Tuning a minibinder against the bacterial arginine repressor

This site on the bacterial arginine repressor poses a mixed chemical problem: leucine, isoleucine and methionine side chains lie right beside charged groups and histidines. A binder has to cover the greasy surface without stranding the polar groups away from water or a partner. The structures and effects described here come from a structural model, so they are plausible predictions that have not been checked by measurement.

The target sequence is: MTKPKTISGKDTKTLIEALRMILQSNTVGTQEEIKLALEELGHEVNQSKISRLLRRLGAVKTTNERRQTIYTLPIDPAPPASKSIMSELITSIHTNESLIVIHTNPGSASLIGRLLDHHREPLMILGTVAGDDTVFIAPQSVKKIMKTLQLIQTFLAQMT

The starting 64-residue binder is: SYEEQVRLHIEQFKAQLRYEGASEEETERLAQQLADEIERYGMTIAQIEDRLFEMVDEWIARNQ

Structure prediction before any mutation:
């Protein structure tokens, strides 16, 4: 089934969101793979546009658990762009092999925990426990814990 | 303090609505509605949390 690909100036926000979804899947390691994935979603883009968008999103090459080079969004995505209220409450986010741990300003952990719990399915979170200044997050899969971490960081950055 | 927590929850509520695609006008209208309910009913933080997520879910349902 073949359909024509279209590009519109209005679709830049949709293009950025499609690219973000592709990068969050942690499955693409070259700009050609990114181009092909975007074309499958109906976006016709050239390599120079992809390169500019990757730079705009702060994407980096890294090695996944299977020793494959992939493009991914960094744990601390992009330059200090917007003043997200949620990011102002968070002092650090870390993970080990089993848990993601968020440290917050005193008294703010429950706010962060409830927000994440409300969105747990798309964030691949099994559950959270919030104290006064600390949120423990159990991922749905420890094998995919870095994906969960990246989803959480992107989500919190978008709470502007 | 309670006042600071109310402020943070209202800002969280607005951020969630924007994330879901609400206009700035609609976001501010709903935020004022939540603020008015908080004051009128003297809501606890737990009640505010339950209510704000309910309002986000209602908005999503109306706009899907």
């Amino acid at each position: 089934m073949t359909k024509p690909k279209t590009i519109s100036g209005k679709d830049t926000k949709t293009l950025i969101e499609a690219l973000r979804m592709i990068l969050q899947s942690n499955t693409v390691g070259t700009q050609e793979e990114i181009k092909l994935a975007l074309e499958e979603l109906g976006h016709e883009v050239n390599q120079s546009k992809i390169s500019r968008l990757l730079r705009r999103l702060g994407a980096v090459k890294t090695t996944n658990e299977r020793r494959q080079t992939i493009y991914t969004l960094p744990i601390d995505p992009a330059p200090p762009a917007s003043k997200s209220i949620m990011s102002e409450l968070i002092t650090s986010i870390h993970t080990n092999e089993s848990l993601i741990v968020i440290h917050t300003n005193p008294g703010s952990a429950s706010l962060i925990g409830r927000l994440l719990d409300h969105h747990r399915e798309p964030l691949m979170i099994l559950g959270t426990v919030a104290g006064d200044d600390t949120v423990f997050i159990a991922p749905q899969s420890v094998k995919k814990i870095m994906k969960t971490l990246q989803l959480i960081q992107t989500f919190l950055a978008q709470m502007t | 303090s309670y006042e600071e927590q109310v402020r943070l929850h209202i800002e969280q509520f607005k951020a969630q609505l924007r994330y879901e695609g609400a206009s700035e006008e609609e976001t501010e209208r709903l935020a004022q509605q939540l603020a008015d309910e908080i004051e009128r009913y003297g809501m606890t933080i737990a009640q505010i949390e339950d209510r704000l997520f309910e309002m986000v879910d209602e908005w999503i349902a109306r706009n899907q």

The binder meets the target with helices 1 and 3. Each mutant is made from the best design so far and compared with it.

1. D57I replaces a helix 3 aspartate that hydrogen bonds to target H118. This variant is thought to leave the binder far less able to bind. The model finds no reliable placement for it. Isoleucine cannot make that hydrogen bond, and a branched hydrocarbon probably suits this polar spot poorly.

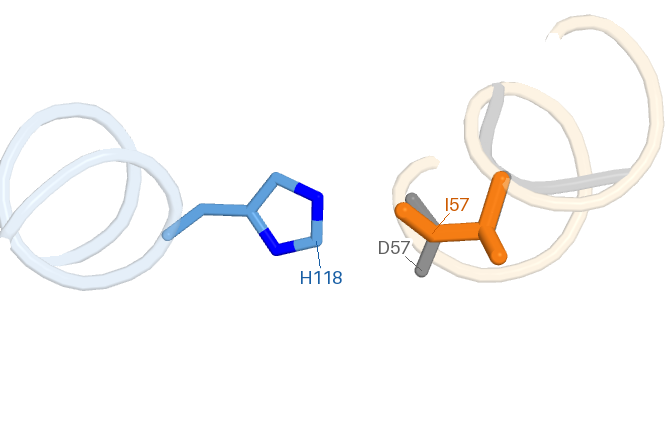
D57I beside target H118, with the mutant overlaid on the earlier pose, the old side chain in gray, the new one in orange and the target in blue. Here and below, any dashes link polar atoms that lie close in one sampled model; the text counts only contacts that most of the models share.

2. S23T adds a methyl group to a loop serine that has no steady contact with the target. In summary, it is a predicted improvement, and it is carried forward. T23 makes no steady contact either, but the binder shifts: its R7 gains a salt bridge to target E88, its L8 rests against that same glutamate, and its Y19 meets target H119. The benefit seems indirect, perhaps through how the loop positions helix 1.

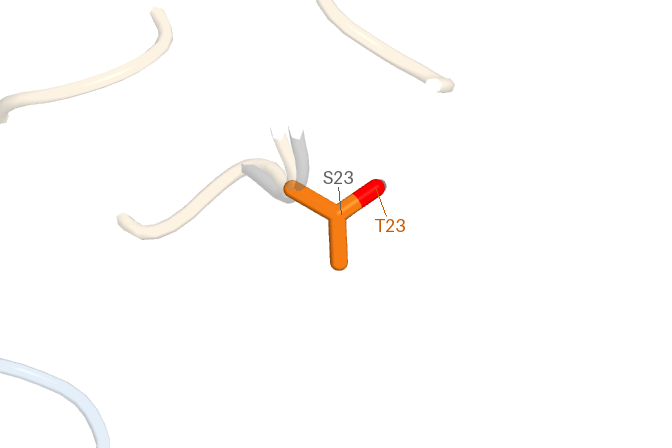
S23T, with the old binder overlaid on the new pose and no target residue near enough to draw.

3. F53L removes a helix 3 ring that lies against target L111, R114, L115 and H118. The expected effect on the binder's hold is a much looser grip. No dependable bound arrangement emerges. Leucine is still hydrophobic, so the position likely needs the breadth of a ring to span these residues.

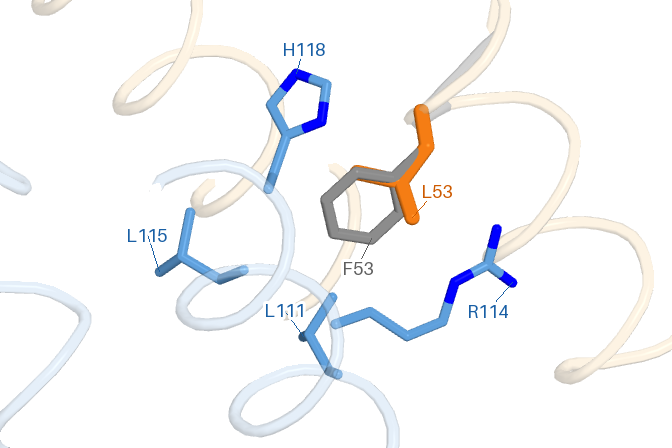
F53L overlaid on the earlier pose, among target L111, R114, L115 and H118.

4. E49D shortens a helix 3 glutamate that sits against target S110, L111 and R114, with hydrogen bonds to S110 and the L111 backbone and a salt bridge to R114. What E49D produces in the model is much weaker binding. D49 keeps only its R114 contacts, salt bridge included. The binder shifts, its R7 and L8 leave target E88, and its A15 leaves target T160. The same charge on a shorter arm apparently cannot hold the pose.

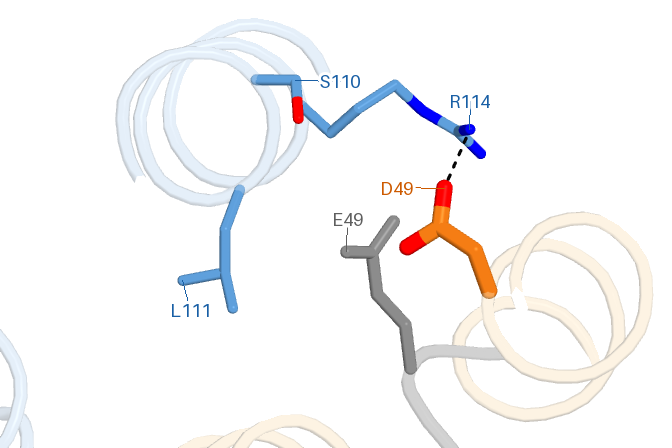
E49D with target S110, L111 and R114.

5. E49R lengthens that same glutamate and reverses its charge, next to target S110, L111 and R114. It would seem to leave predicted affinity far lower. The binder adopts a different pose, with R49 against target R56, L57 and G58 and hydrogen bonded to the L57 backbone. A bulky cation is probably unwelcome beside target R114.

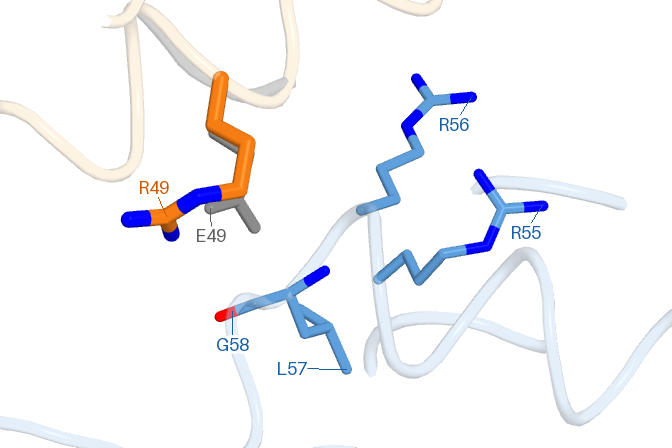
E49R with target R55, R56, L57 and G58, the old binder overlaid on the new pose.

6. R7L takes away the helix 1 arginine that forms a salt bridge with target E88. The mutant is predicted to be much less able to bind. The model cannot place it with confidence, which suggests that the charge pair helps fix this end of the helix.

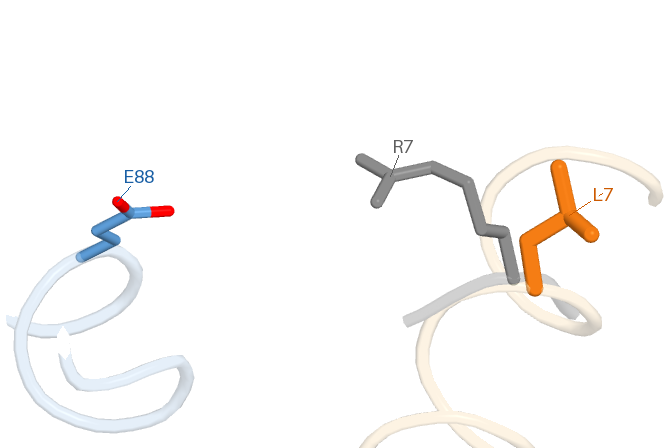
R7L beside target E88.

7. D57N turns the aspartate that hydrogen bonds to target H118 into a neutral amide of similar shape. The computed verdict is a setback. N57 keeps the hydrogen bond, though the pose shifts. Taken with D57I, this suggests that a polar group is part of the requirement and the negative charge adds something more.

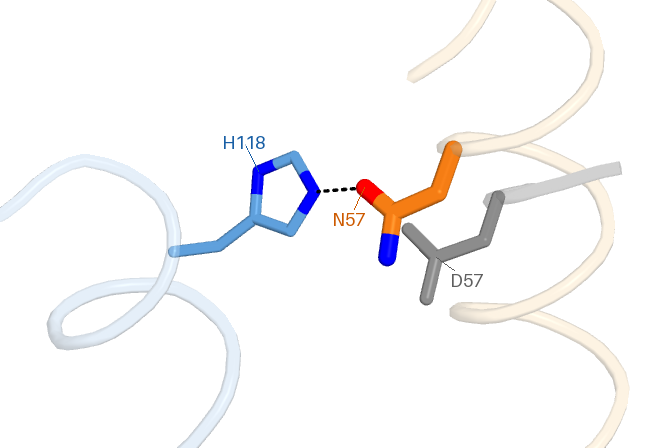
D57N beside target H118.

8. Y19R replaces a helix 1 tyrosine that hydrogen bonds to target R20 through both backbone and side chain, and nestles among target R20, H119, F155, Q158 and M159. The modelled hold on the target becomes far looser. No convincing complex forms. Losing the ring while bringing a positive charge near target R20 is a likely cause.

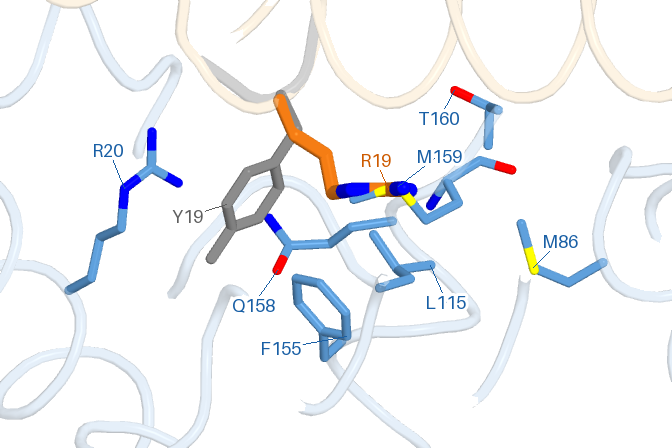
Y19R overlaid on the earlier pose, with target residues including R20, F155, Q158 and M159.

9. Y19L puts an uncharged, aliphatic side chain in place of the same tyrosine, between target R20 and the F155 region. What it produces is much weaker predicted binding. Again the model settles on no reliable pose. Hydrophobicity alone seems insufficient, although these mutants do not separate the value of the ring from that of its hydroxyl.

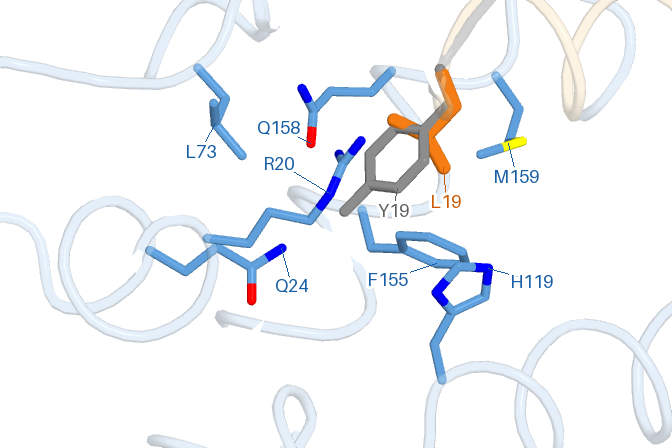
Y19L overlaid on the earlier pose, with target residues including R20, H119, F155 and M159.

10. Q16M changes a helix 1 glutamine that rests on target L115. It would seem that Q16M leaves computed affinity higher, and it joins S23T in the best design so far. M16 touches the same leucine, so no new partner explains the gain. Methionine presumably offers similar reach without the cost of pulling an amide out of water onto a nonpolar surface.

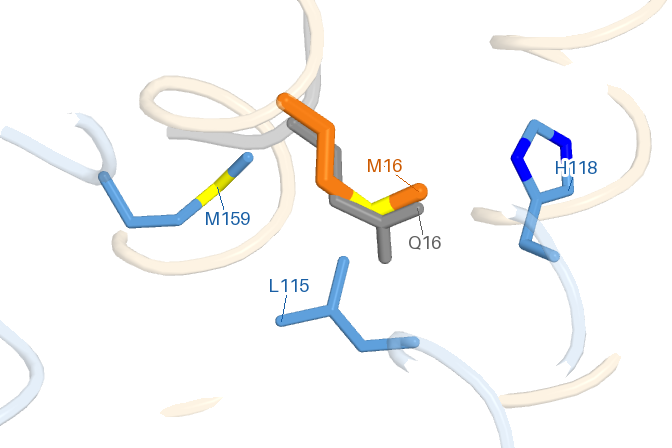
Q16M with target L115, H118 and M159.

11. Q5M makes the same substitution early in helix 1, where the glutamine only grazes target P106, G107 and S108. This variant is thought to be far less able to bind. M5 still brushes target G107 and S108, while binder E4, R7 and L8 all lose touch with target E88. The lost R7 salt bridge may account for the drop, but the local contacts do not explain why it breaks.

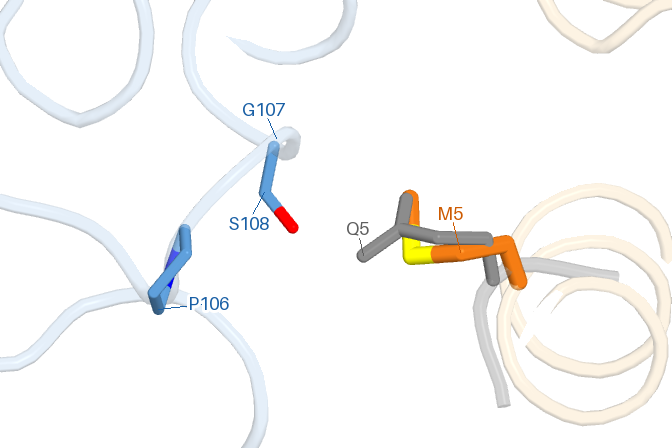
Q5M near target P106, G107 and S108.

12. E49M removes the carboxylate that bonds to target S110, the L111 backbone and R114. In summary, the prediction is a neutral change, and E49 stays. M49 loses the hydrogen bonds and salt bridge but still lies against all three residues. Compared with aspartate and arginine, this suggests that fit matters more than negative charge, with nonpolar contact perhaps offsetting the lost bonds.

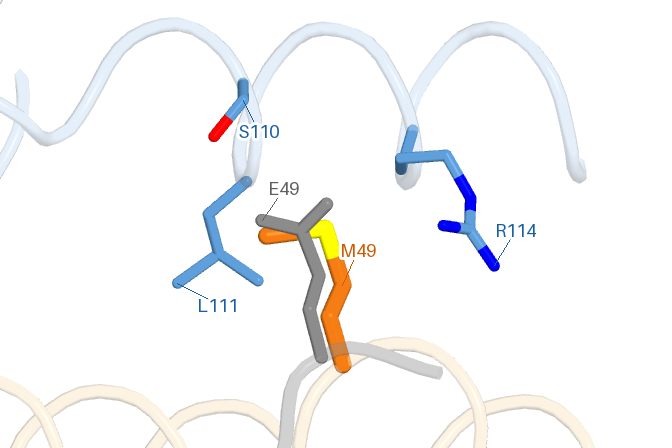
E49M with target S110, L111 and R114.

13. Q12V puts a shorter, branched side chain in place of a helix 1 glutamine that touches target L111. The predicted effect on the binder's hold is a much tighter grip, and the mutation is kept. V12 contacts target I85 and M86 as well as L111. A compact hydrocarbon likely settles into this hydrophobic cluster better than an amide does.

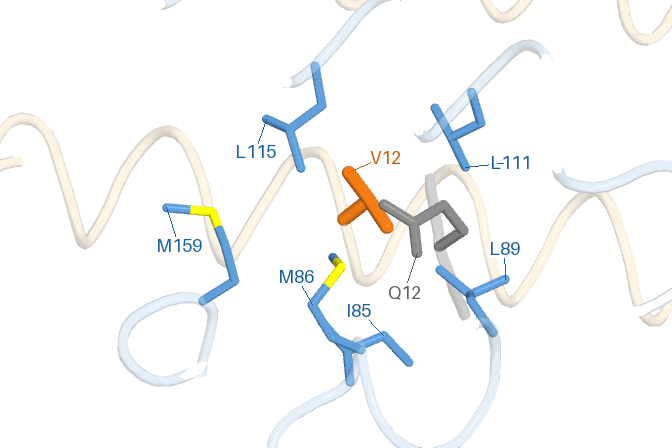
Q12V among target I85, M86, L89, L111, L115 and M159.

14. E49Q neutralizes the glutamate facing target S110, L111 and R114 while keeping its length. What it produces in the model is essentially unaltered binding, so it is not adopted. Q49 hydrogen bonds to target S110 and leans on R114, without the salt bridge or the L111 contacts. Charge again looks dispensable when the reach is similar.

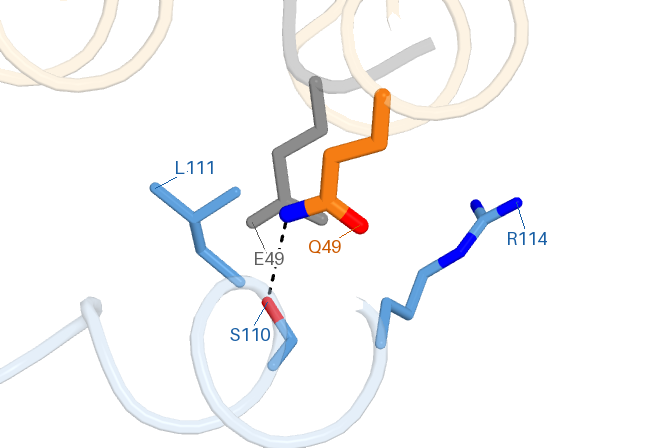
E49Q with target S110, L111 and R114.

15. E4D shortens a helix 1 glutamate that sits near another negative charge, target E88. It would seem to leave predicted affinity about where it was, and E4 is retained. D4 has no steady target contact, and the backbone of binder N63 gains a hydrogen bond to target S48. Any repulsion from E4 probably costs little.

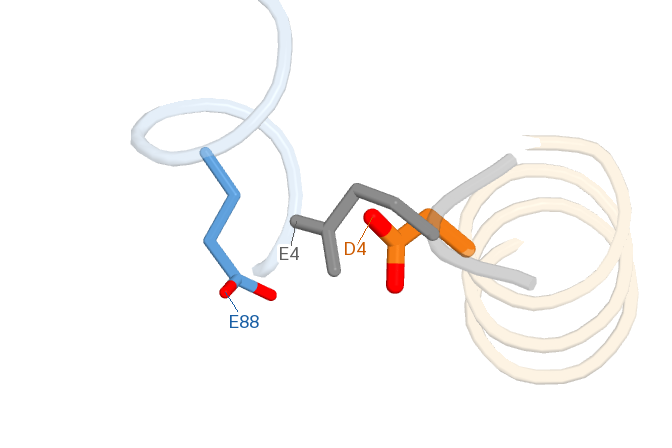
E4D near target E88.

16. V12W puts the largest side chain where valine contacts target I85, M86 and L111. The mutant is expected to be far less able to bind. W12 keeps those partners and adds target L89, I112 and L115, but binder M16 loses contact with target H118. The indole probably crowds the site, so touching more residues need not mean a better fit.

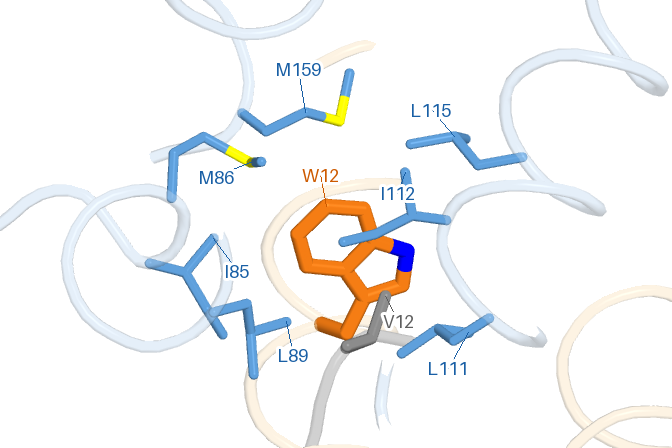
V12W among target residues including I85, M86, L89, L111, I112 and L115.

17. M16N swaps the methionine, now lying against target L115 and H118, for a short amide. The computed verdict is a setback. N16 trades those contacts for a hydrogen bond to target H119, and binder D57 settles against target H118. As with glutamine, an amide seems a poorer match here than a flexible nonpolar chain.

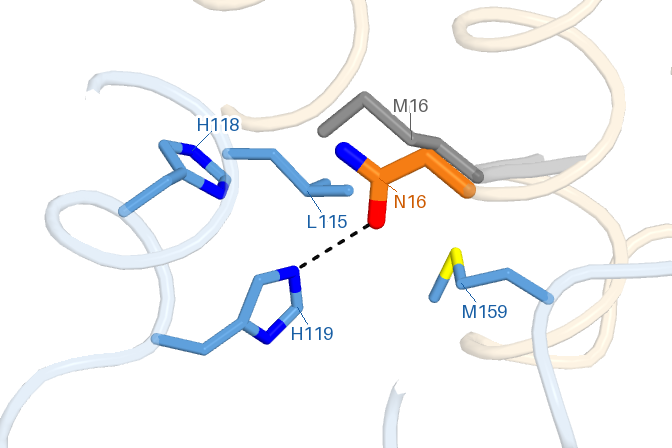
M16N with target L115, H118, H119 and M159.

The best design overall carries S23T, Q16M and Q12V. Its interface is modelled with confidence, and it is predicted to bind far better than the starting design.

Its sequence is: SYEEQVRLHIEVFKAMLRYEGATEEETERLAQQLADEIERYGMTIAQIEDRLFEMVDEWIARNQ

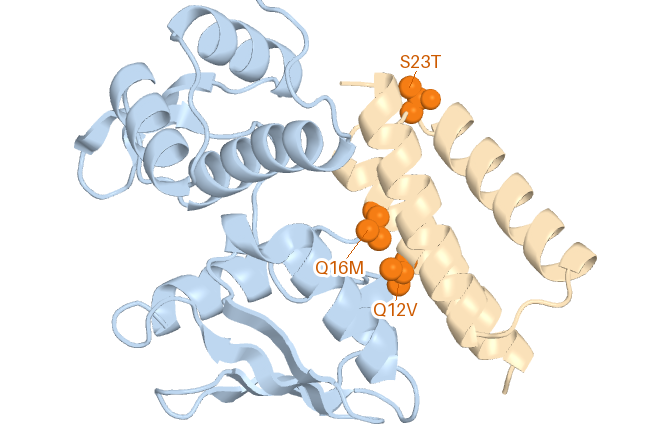
The final complex, with the target in pale blue, the binder in pale orange and the side chains changed by Q12V, Q16M and S23T as orange spheres.

So what does this target want? The predictions favor well-sized nonpolar side chains in the middle of binder helix 1: a compact valine at 12 for target I85, M86 and L111, and a methionine at 16 for target L115 and H118. They also favor keeping the binder's aromatics, Y19 by target R20 and F155, and F53 across target L111, R114, L115 and H118.

Around that core, they favor binder R7 paired with target E88, and binder D57, which in the final model bonds to target H118 and forms a salt bridge with target K13. Binder position 49 seems to need the reach of glutamate, glutamine or methionine, and threonine at 23 appears to help indirectly. On the binder, the predictions argue against leucine at 7, 19 or 53, arginine at 19 or 49, aspartate at 49, tryptophan at 12, asparagine at 16, loss of the charge at 57, and methionine at the peripheral position 5.